Reshaping a minibinder for a Clostridium nitrogenase cofactor biosynthesis protein

A methionine on a β-strand, its backbone available to pair with a strand from another protein, marked the site addressed here. The target was a nitrogenase iron-molybdenum cofactor biosynthesis protein from Clostridium, and the binder was a 93-residue minibinder. All structures and changes in binding were computational predictions, with nothing measured at the bench.

Target sequence: MNVIKKHMLHKAIKKFDYGDLVNLPLSLQDTCVLAIGPKSCIRIFYFQAKKKNYNNKLYMLPVSEIQLISAEHLKLFEQAVEEIFNRSNYKNLIVLIMCSDIILGNNFESVIRYLEKKHNKNIKLFKRGPLVDNMMCPKERMISIVDSLY

Starting binder: SDAERAESIRDRLAARVRAAAAESGESPSSIFVFLLLQPDGGWLITIRSDDGVRVVIDADDVEAIMRERGASDDDELVDAIFDLYLEEAREQR

In the starting model, the binder's first strand lay along the site, with backbone hydrogen bonds from its Leu37 to target Met60 and from its Val33 to target Gln67. Binder Phe32 and Phe34 rested against a target helix around Leu76 and Gln79. Each mutant was compared with the parent sequence, meaning the best design up to that point, and every replacement was in the binder.

The replacement p.Leu44Gln, in the second strand, was predicted to be tolerated, leaving binding about the same. Leucine had leaned on target Arg87, and glutamine kept that contact while adding a hydrogen bond to it. An exposed hydrogen bond competes with water, which may explain the lack of gain. The parent sequence was retained.

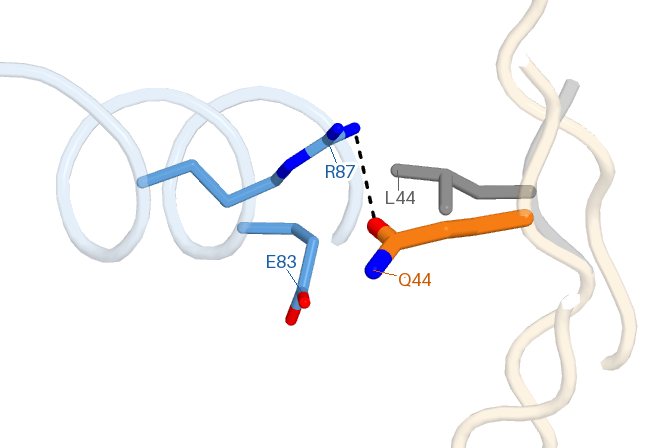
Binder p.Leu44Gln, with the old side chain in gray, the new one in orange, and target Glu83 and Arg87 in blue. Dashes in these pictures mark polar contacts in a single prediction; a bond that most other predictions lack is treated as absent in the text.

With p.Thr46Trp, also in the second strand, computed binding went down sharply. Threonine had only grazed target Glu83, and the mutant could not be placed reliably on the target. The large indole ring may have lacked room beside the target helix. Thr46 stayed.

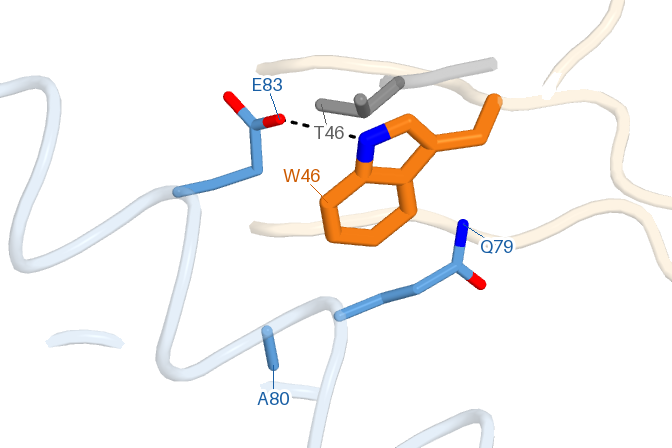
Binder p.Thr46Trp beside target Gln79, Ala80 and Glu83.

The first-strand mutant p.Phe32Pro + p.Leu37Glu + p.Gln38Phe was predicted to bind more tightly. Glu37 preserved leucine's backbone bond to target Met60 and its contacts with Met60 and Pro62, while its carboxylate added a salt bridge to target Lys39. Phe38 settled against target Tyr59 and Arg87, both suitable partners for an aromatic ring, whereas glutamine had scarcely reached Leu58 and Tyr59. Pro32 still met target Lys75 but covered less of the helix than phenylalanine had. No single replacement could be credited, and all three entered the parent sequence.

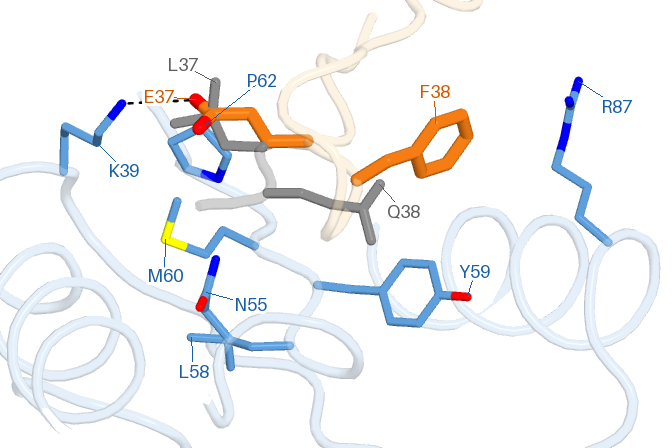
Binder p.Leu37Glu + p.Gln38Phe with target residues including Lys39, Tyr59, Met60, Pro62 and Arg87.

The modelled interaction got much weaker with p.Arg10Tyr + p.Leu35Tyr + p.Asp50Gln. Binder Arg10, in the first helix, had hydrogen-bonded to the backbone of target Pro62, and Leu35, in the first strand, had touched the same proline. Binder Asp50, in a loop, had formed a salt bridge with target Lys75. Lost polar contacts or crowding by the tyrosines could have been responsible, but no dependable model of the complex emerged. The set was dropped.

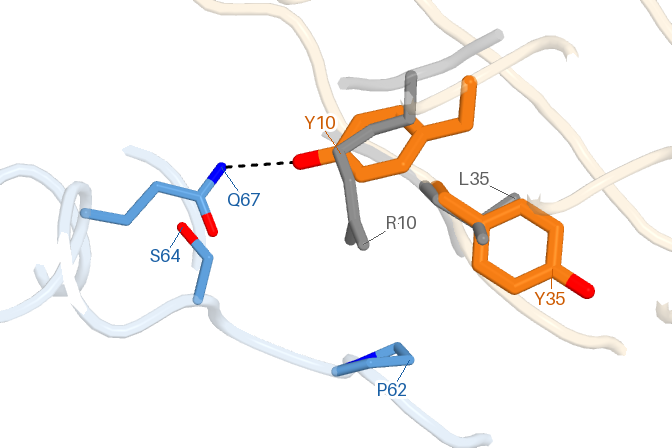
Binder p.Arg10Tyr + p.Leu35Tyr near target Pro62, Ser64 and Gln67.

On its own, p.Arg10Asn was predicted to diminish binding. Asparagine made no lasting contact with the target, and binder Leu35 also lost its hold on target Pro62. Arginine's length was probably needed to carry a hydrogen-bond donor from the helix to the target backbone. The parent sequence kept Arg10.

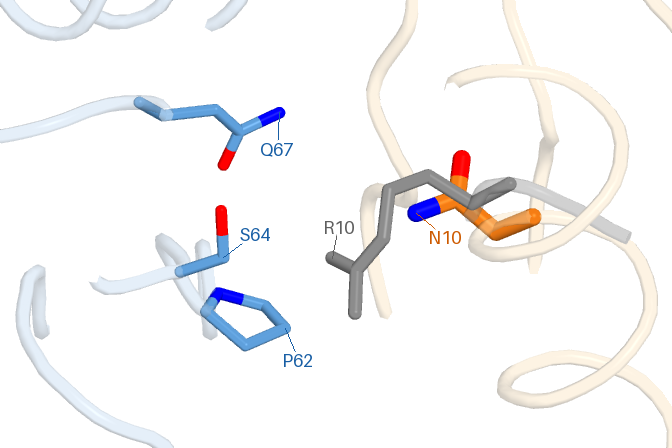
Binder p.Arg10Asn near target Pro62, Ser64 and Gln67.

The combination p.Glu7Gly + p.Pro39Val + p.Arg54Ser was predicted to be severely damaging. Binder Glu7, in the first helix, and Arg54, in the third strand, had made salt bridges with target Lys39 and Glu83, respectively. Binder Pro39, in a loop, had nestled against the target stretch from Asn56 to Tyr59. The mutant removed both charges and the rigid ring together, and its position on the target was uncertain, so the causes could not be separated. It was discarded.

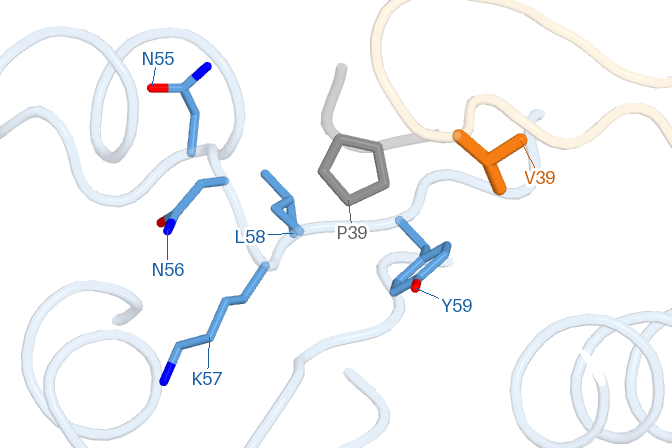
Binder p.Pro39Val, laid onto the parent sequence's pose, beside target Asn55 through Tyr59.

Tried again in the updated parent sequence, p.Leu44Gln was predicted to be advantageous. Here leucine had only brushed target Glu83 and Arg87, and glutamine hydrogen-bonded to Glu83. Binder Phe38 now lay against target Arg87, so leucine may have had less to contribute than before. The same replacement thus fared differently among different neighbours, and this time it was carried forward.

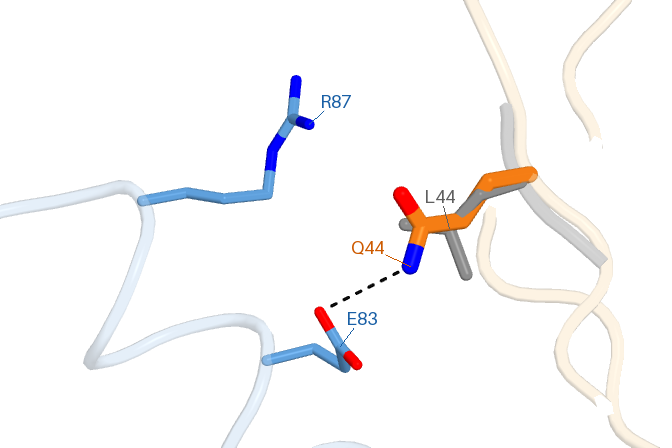
Binder p.Leu44Gln with target Glu83 and Arg87.

Computed binding went down with p.Pro32Trp. In the current parent sequence, proline had touched target Lys75 and Gln79, and tryptophan reached Leu76 as well. Binder Leu36 gained contact with target Glu83, but binder Phe34 came away from Ala80 and Glu83. The bulky ring may have shifted how the strand sat against the helix, and it was not adopted.

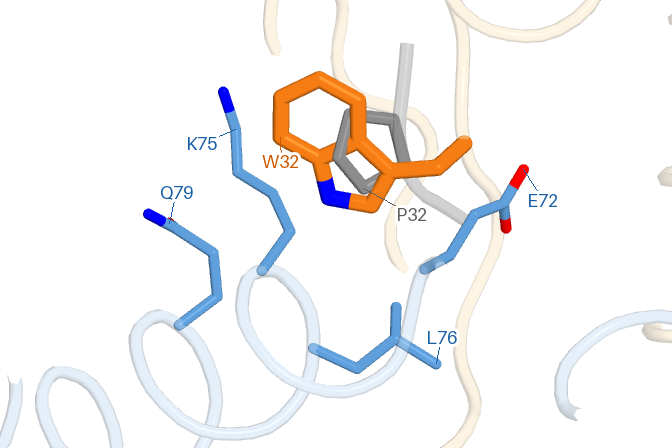
Binder p.Pro32Trp beside target Glu72, Lys75, Leu76 and Gln79.

At the same position, p.Pro32Ile was predicted to boost binding. Isoleucine lay against target Glu72, Lys75 and Leu76, giving up proline's contact with Gln79. Binder Leu36 and Gln44 closed onto target Glu83, while binder Phe34 lost Glu83 but kept Ala80. Isoleucine favors strands and is smaller than tryptophan, so it plausibly reached target Leu76 with less disturbance. It joined the parent sequence.

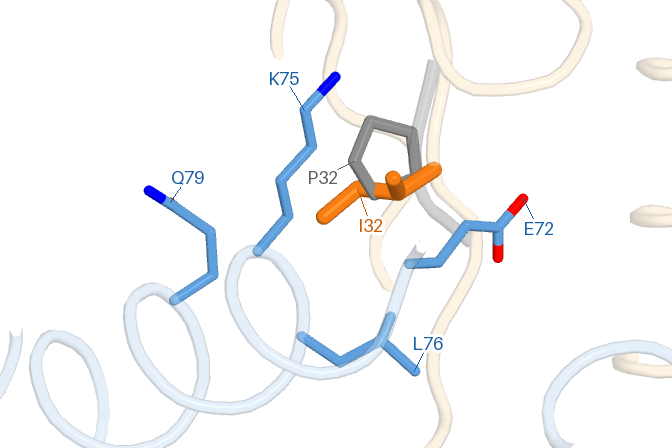
Binder p.Pro32Ile beside target Glu72, Lys75, Leu76 and Gln79.

The mutant p.Val33Ile + p.Leu35Ile + p.Arg48Pro was predicted to bind far more weakly. Previously, the backbone of binder Val33 had bonded to target Gln67, Leu35 had touched target Pro62, and Arg48 had lain along target Gln79 and hydrogen-bonded to it. No trustworthy bound arrangement was found afterwards. Proline within the second strand was a reasonable suspect, since it lacks the amide hydrogen used in sheet pairing, but the isoleucines could also have contributed. None was kept.

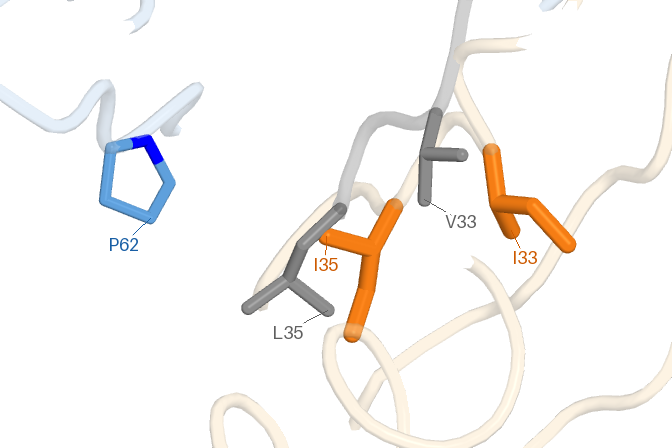
Binder p.Val33Ile + p.Leu35Ile near target Pro62.

With p.Phe34Leu, in the first strand, the modelled interaction got stronger. Leucine touched the same target residues as phenylalanine: Leu61, Leu76, Gln79 and Ala80. Nearby, binder Thr46 took over from Arg48 in resting against target Gln79, and binder Gln44 sat less closely on target Glu83. These contacts did not clearly explain the gain, although a smaller aliphatic side chain may have fitted this largely hydrophobic patch more comfortably. The replacement was carried forward.

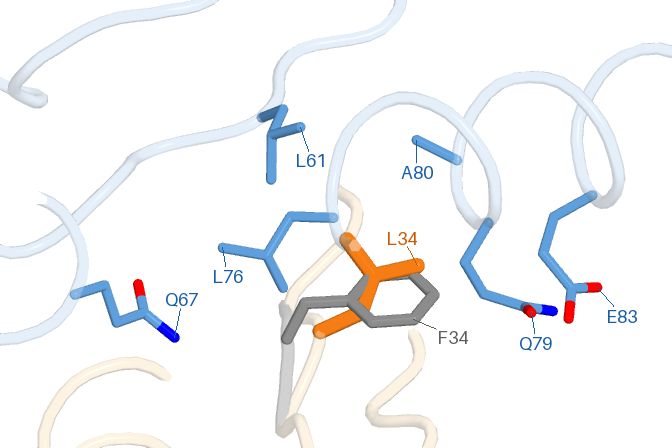
Binder p.Phe34Leu among target Leu61, Gln67, Leu76, Gln79, Ala80 and Glu83.

Computed binding was essentially unchanged by p.Ile32Arg. Arginine still lay against target Glu72 and Lys75 but missed Leu76. Binder Ser29 exchanged a backbone hydrogen bond to target Lys75 for a hydrogen bond to Glu72, and binder Thr46 and Arg48 lost contacts with target Gln79. A positive charge near Glu72 perhaps helped offset the losses. Ile32 remained.

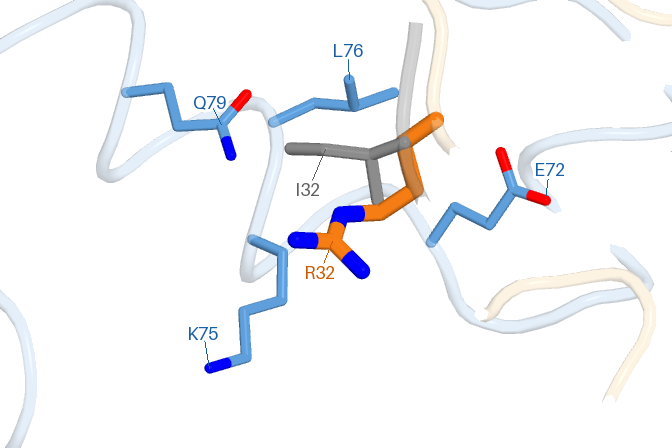
Binder p.Ile32Arg beside target Glu72, Lys75, Leu76 and Gln79.

The loop replacement p.Pro39Leu was predicted to diminish binding greatly. Proline had fitted against target Asn56, Lys57, Leu58 and Tyr59, whereas the leucine mutant had no well-defined placement. The compact ring probably both shaped the loop and matched the target surface. Losing it could also have accounted for the earlier combination containing valine here, though valine was never tested alone. Proline was retained.

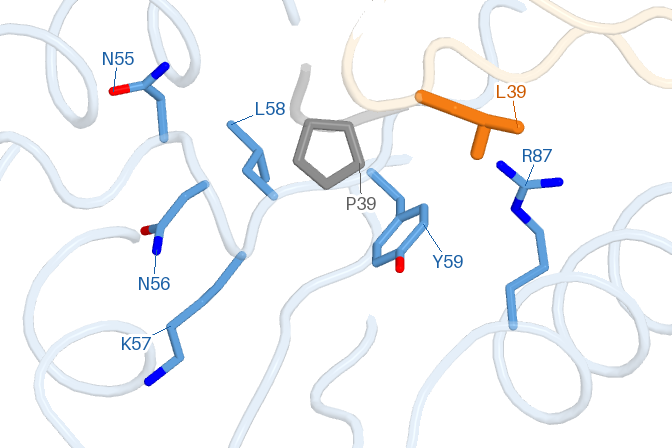
Binder p.Pro39Leu, laid onto the parent sequence's pose, with target Asn55 through Tyr59 and Arg87.

Together, p.Glu7Thr + p.Ile32Leu + p.Val33Pro were predicted to be damaging. Leu32 reached the same target residues as isoleucine, but Thr7 lost the salt bridge to target Lys39. Pro33 lost the backbone hydrogen bond to target Gln67, only skimming that residue and Leu76. Binder Arg18, Leu36 and Thr46 also slipped off target Ile66, Ala80 and Gln79, respectively. The missing polar bonds offered a likely explanation, although neither loss was isolated. The parent sequence stood.

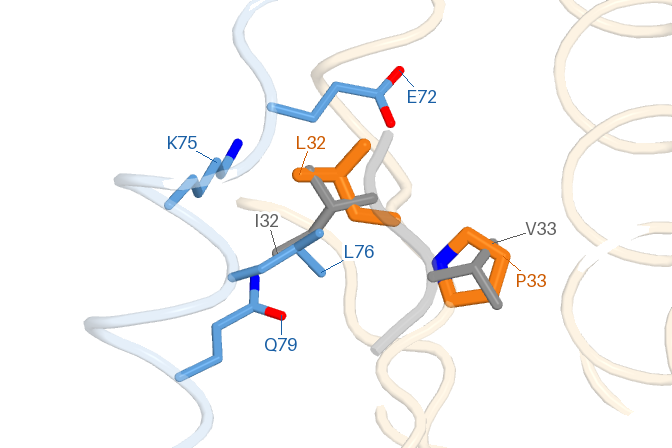
Binder p.Ile32Leu + p.Val33Pro beside target Glu72, Lys75, Leu76 and Gln79.

In the second strand, p.Arg48Thr was predicted to be tolerated, with no clear change in binding. Threonine preserved arginine's hydrogen bond to target Gln79 and also pressed against it, suggesting that a long, charged side chain was unnecessary here. Binder Ser29 gained a hydrogen bond to target Glu72, while binder Arg18 and Thr46 parted from target Ile66 and Gln79. Arg48 was left in place.

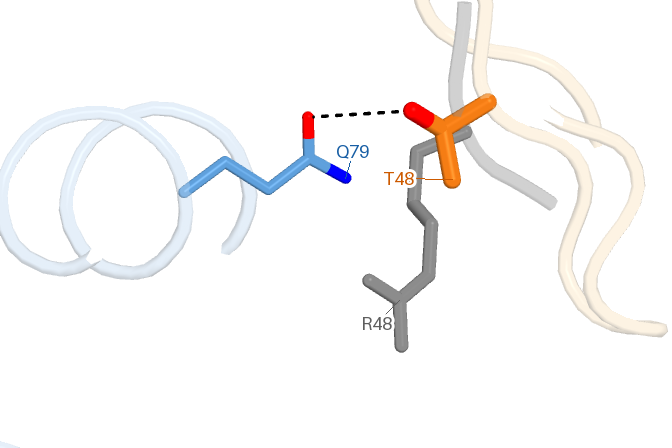
Binder p.Arg48Thr next to target Gln79.

The first-strand mutant p.Leu36Trp was predicted to bind much more weakly. Leucine had touched target Ala80, whereas tryptophan spread across the target's Leu34, Tyr59, Leu61, Ala80, Glu83 and Ile84. Other contacts appeared too, including a hydrogen bond from binder Gln44 to target Arg87. However, binder Arg18, Ser29 and Ile32 lost their respective contacts with target Ile66, Lys75 and Glu72. The ring may have acted as a wedge, gaining local contact at the expense of the fit elsewhere. It was rejected.

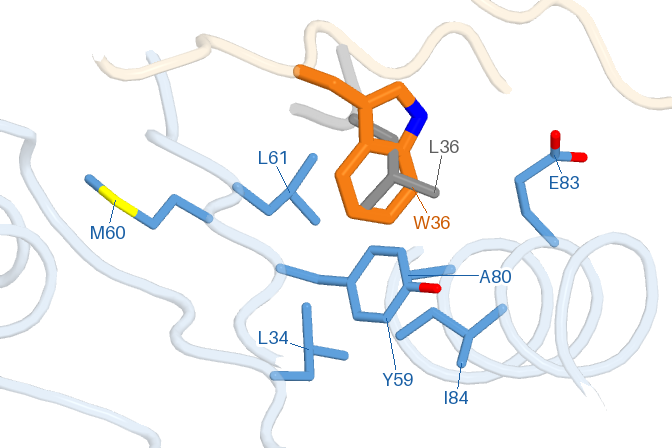
Binder p.Leu36Trp among target Leu34, Tyr59, Met60, Leu61, Ala80, Glu83 and Ile84.

The best design overall carried p.Phe32Ile + p.Phe34Leu + p.Leu37Glu + p.Gln38Phe + p.Leu44Gln. Its interface was modelled with confidence, and it was predicted to bind far more tightly than the starting binder.

Final binder: SDAERAESIRDRLAARVRAAAAESGESPSSIIVLLLEFPDGGWQITIRSDDGVRVVIDADDVEAIMRERGASDDDELVDAIFDLYLEEAREQR

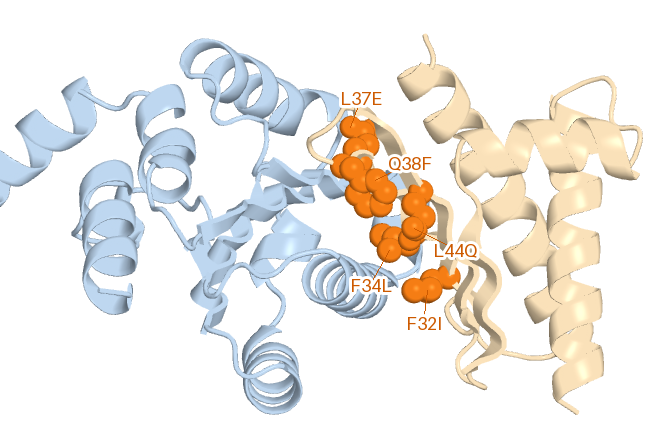
The whole final complex, with the target in pale blue, the binder in pale orange and side chains that differ from the start as orange spheres.

Against this target, the predictions favored a binder strand anchored by backbone hydrogen bonds from position 37 to target Met60 and from position 33 to target Gln67. Facing the target helix, they favored medium-sized aliphatic side chains: isoleucine at binder position 32, where arginine was also tolerated, and leucine at 34 and 36. Glutamate at 37, paired with target Lys39, and phenylalanine at 38, against target Tyr59 and Arg87, belonged to a favorable combination but were never tested separately.

Around that strand, the models preferred binder Pro39 in the loop, the long Arg10 reaching the backbone of target Pro62, and Gln44 when it could bond to target Glu83. Either arginine or threonine at 48 served target Gln79. Salt bridges from binder Glu7, Asp50 and Arg54 seemed worth preserving, although they were only removed alongside other replacements. The predictions argued against tryptophan at binder positions 32, 36 and 46, against shortening Arg10 or replacing Pro39, and, less certainly, against proline at 33 or 48.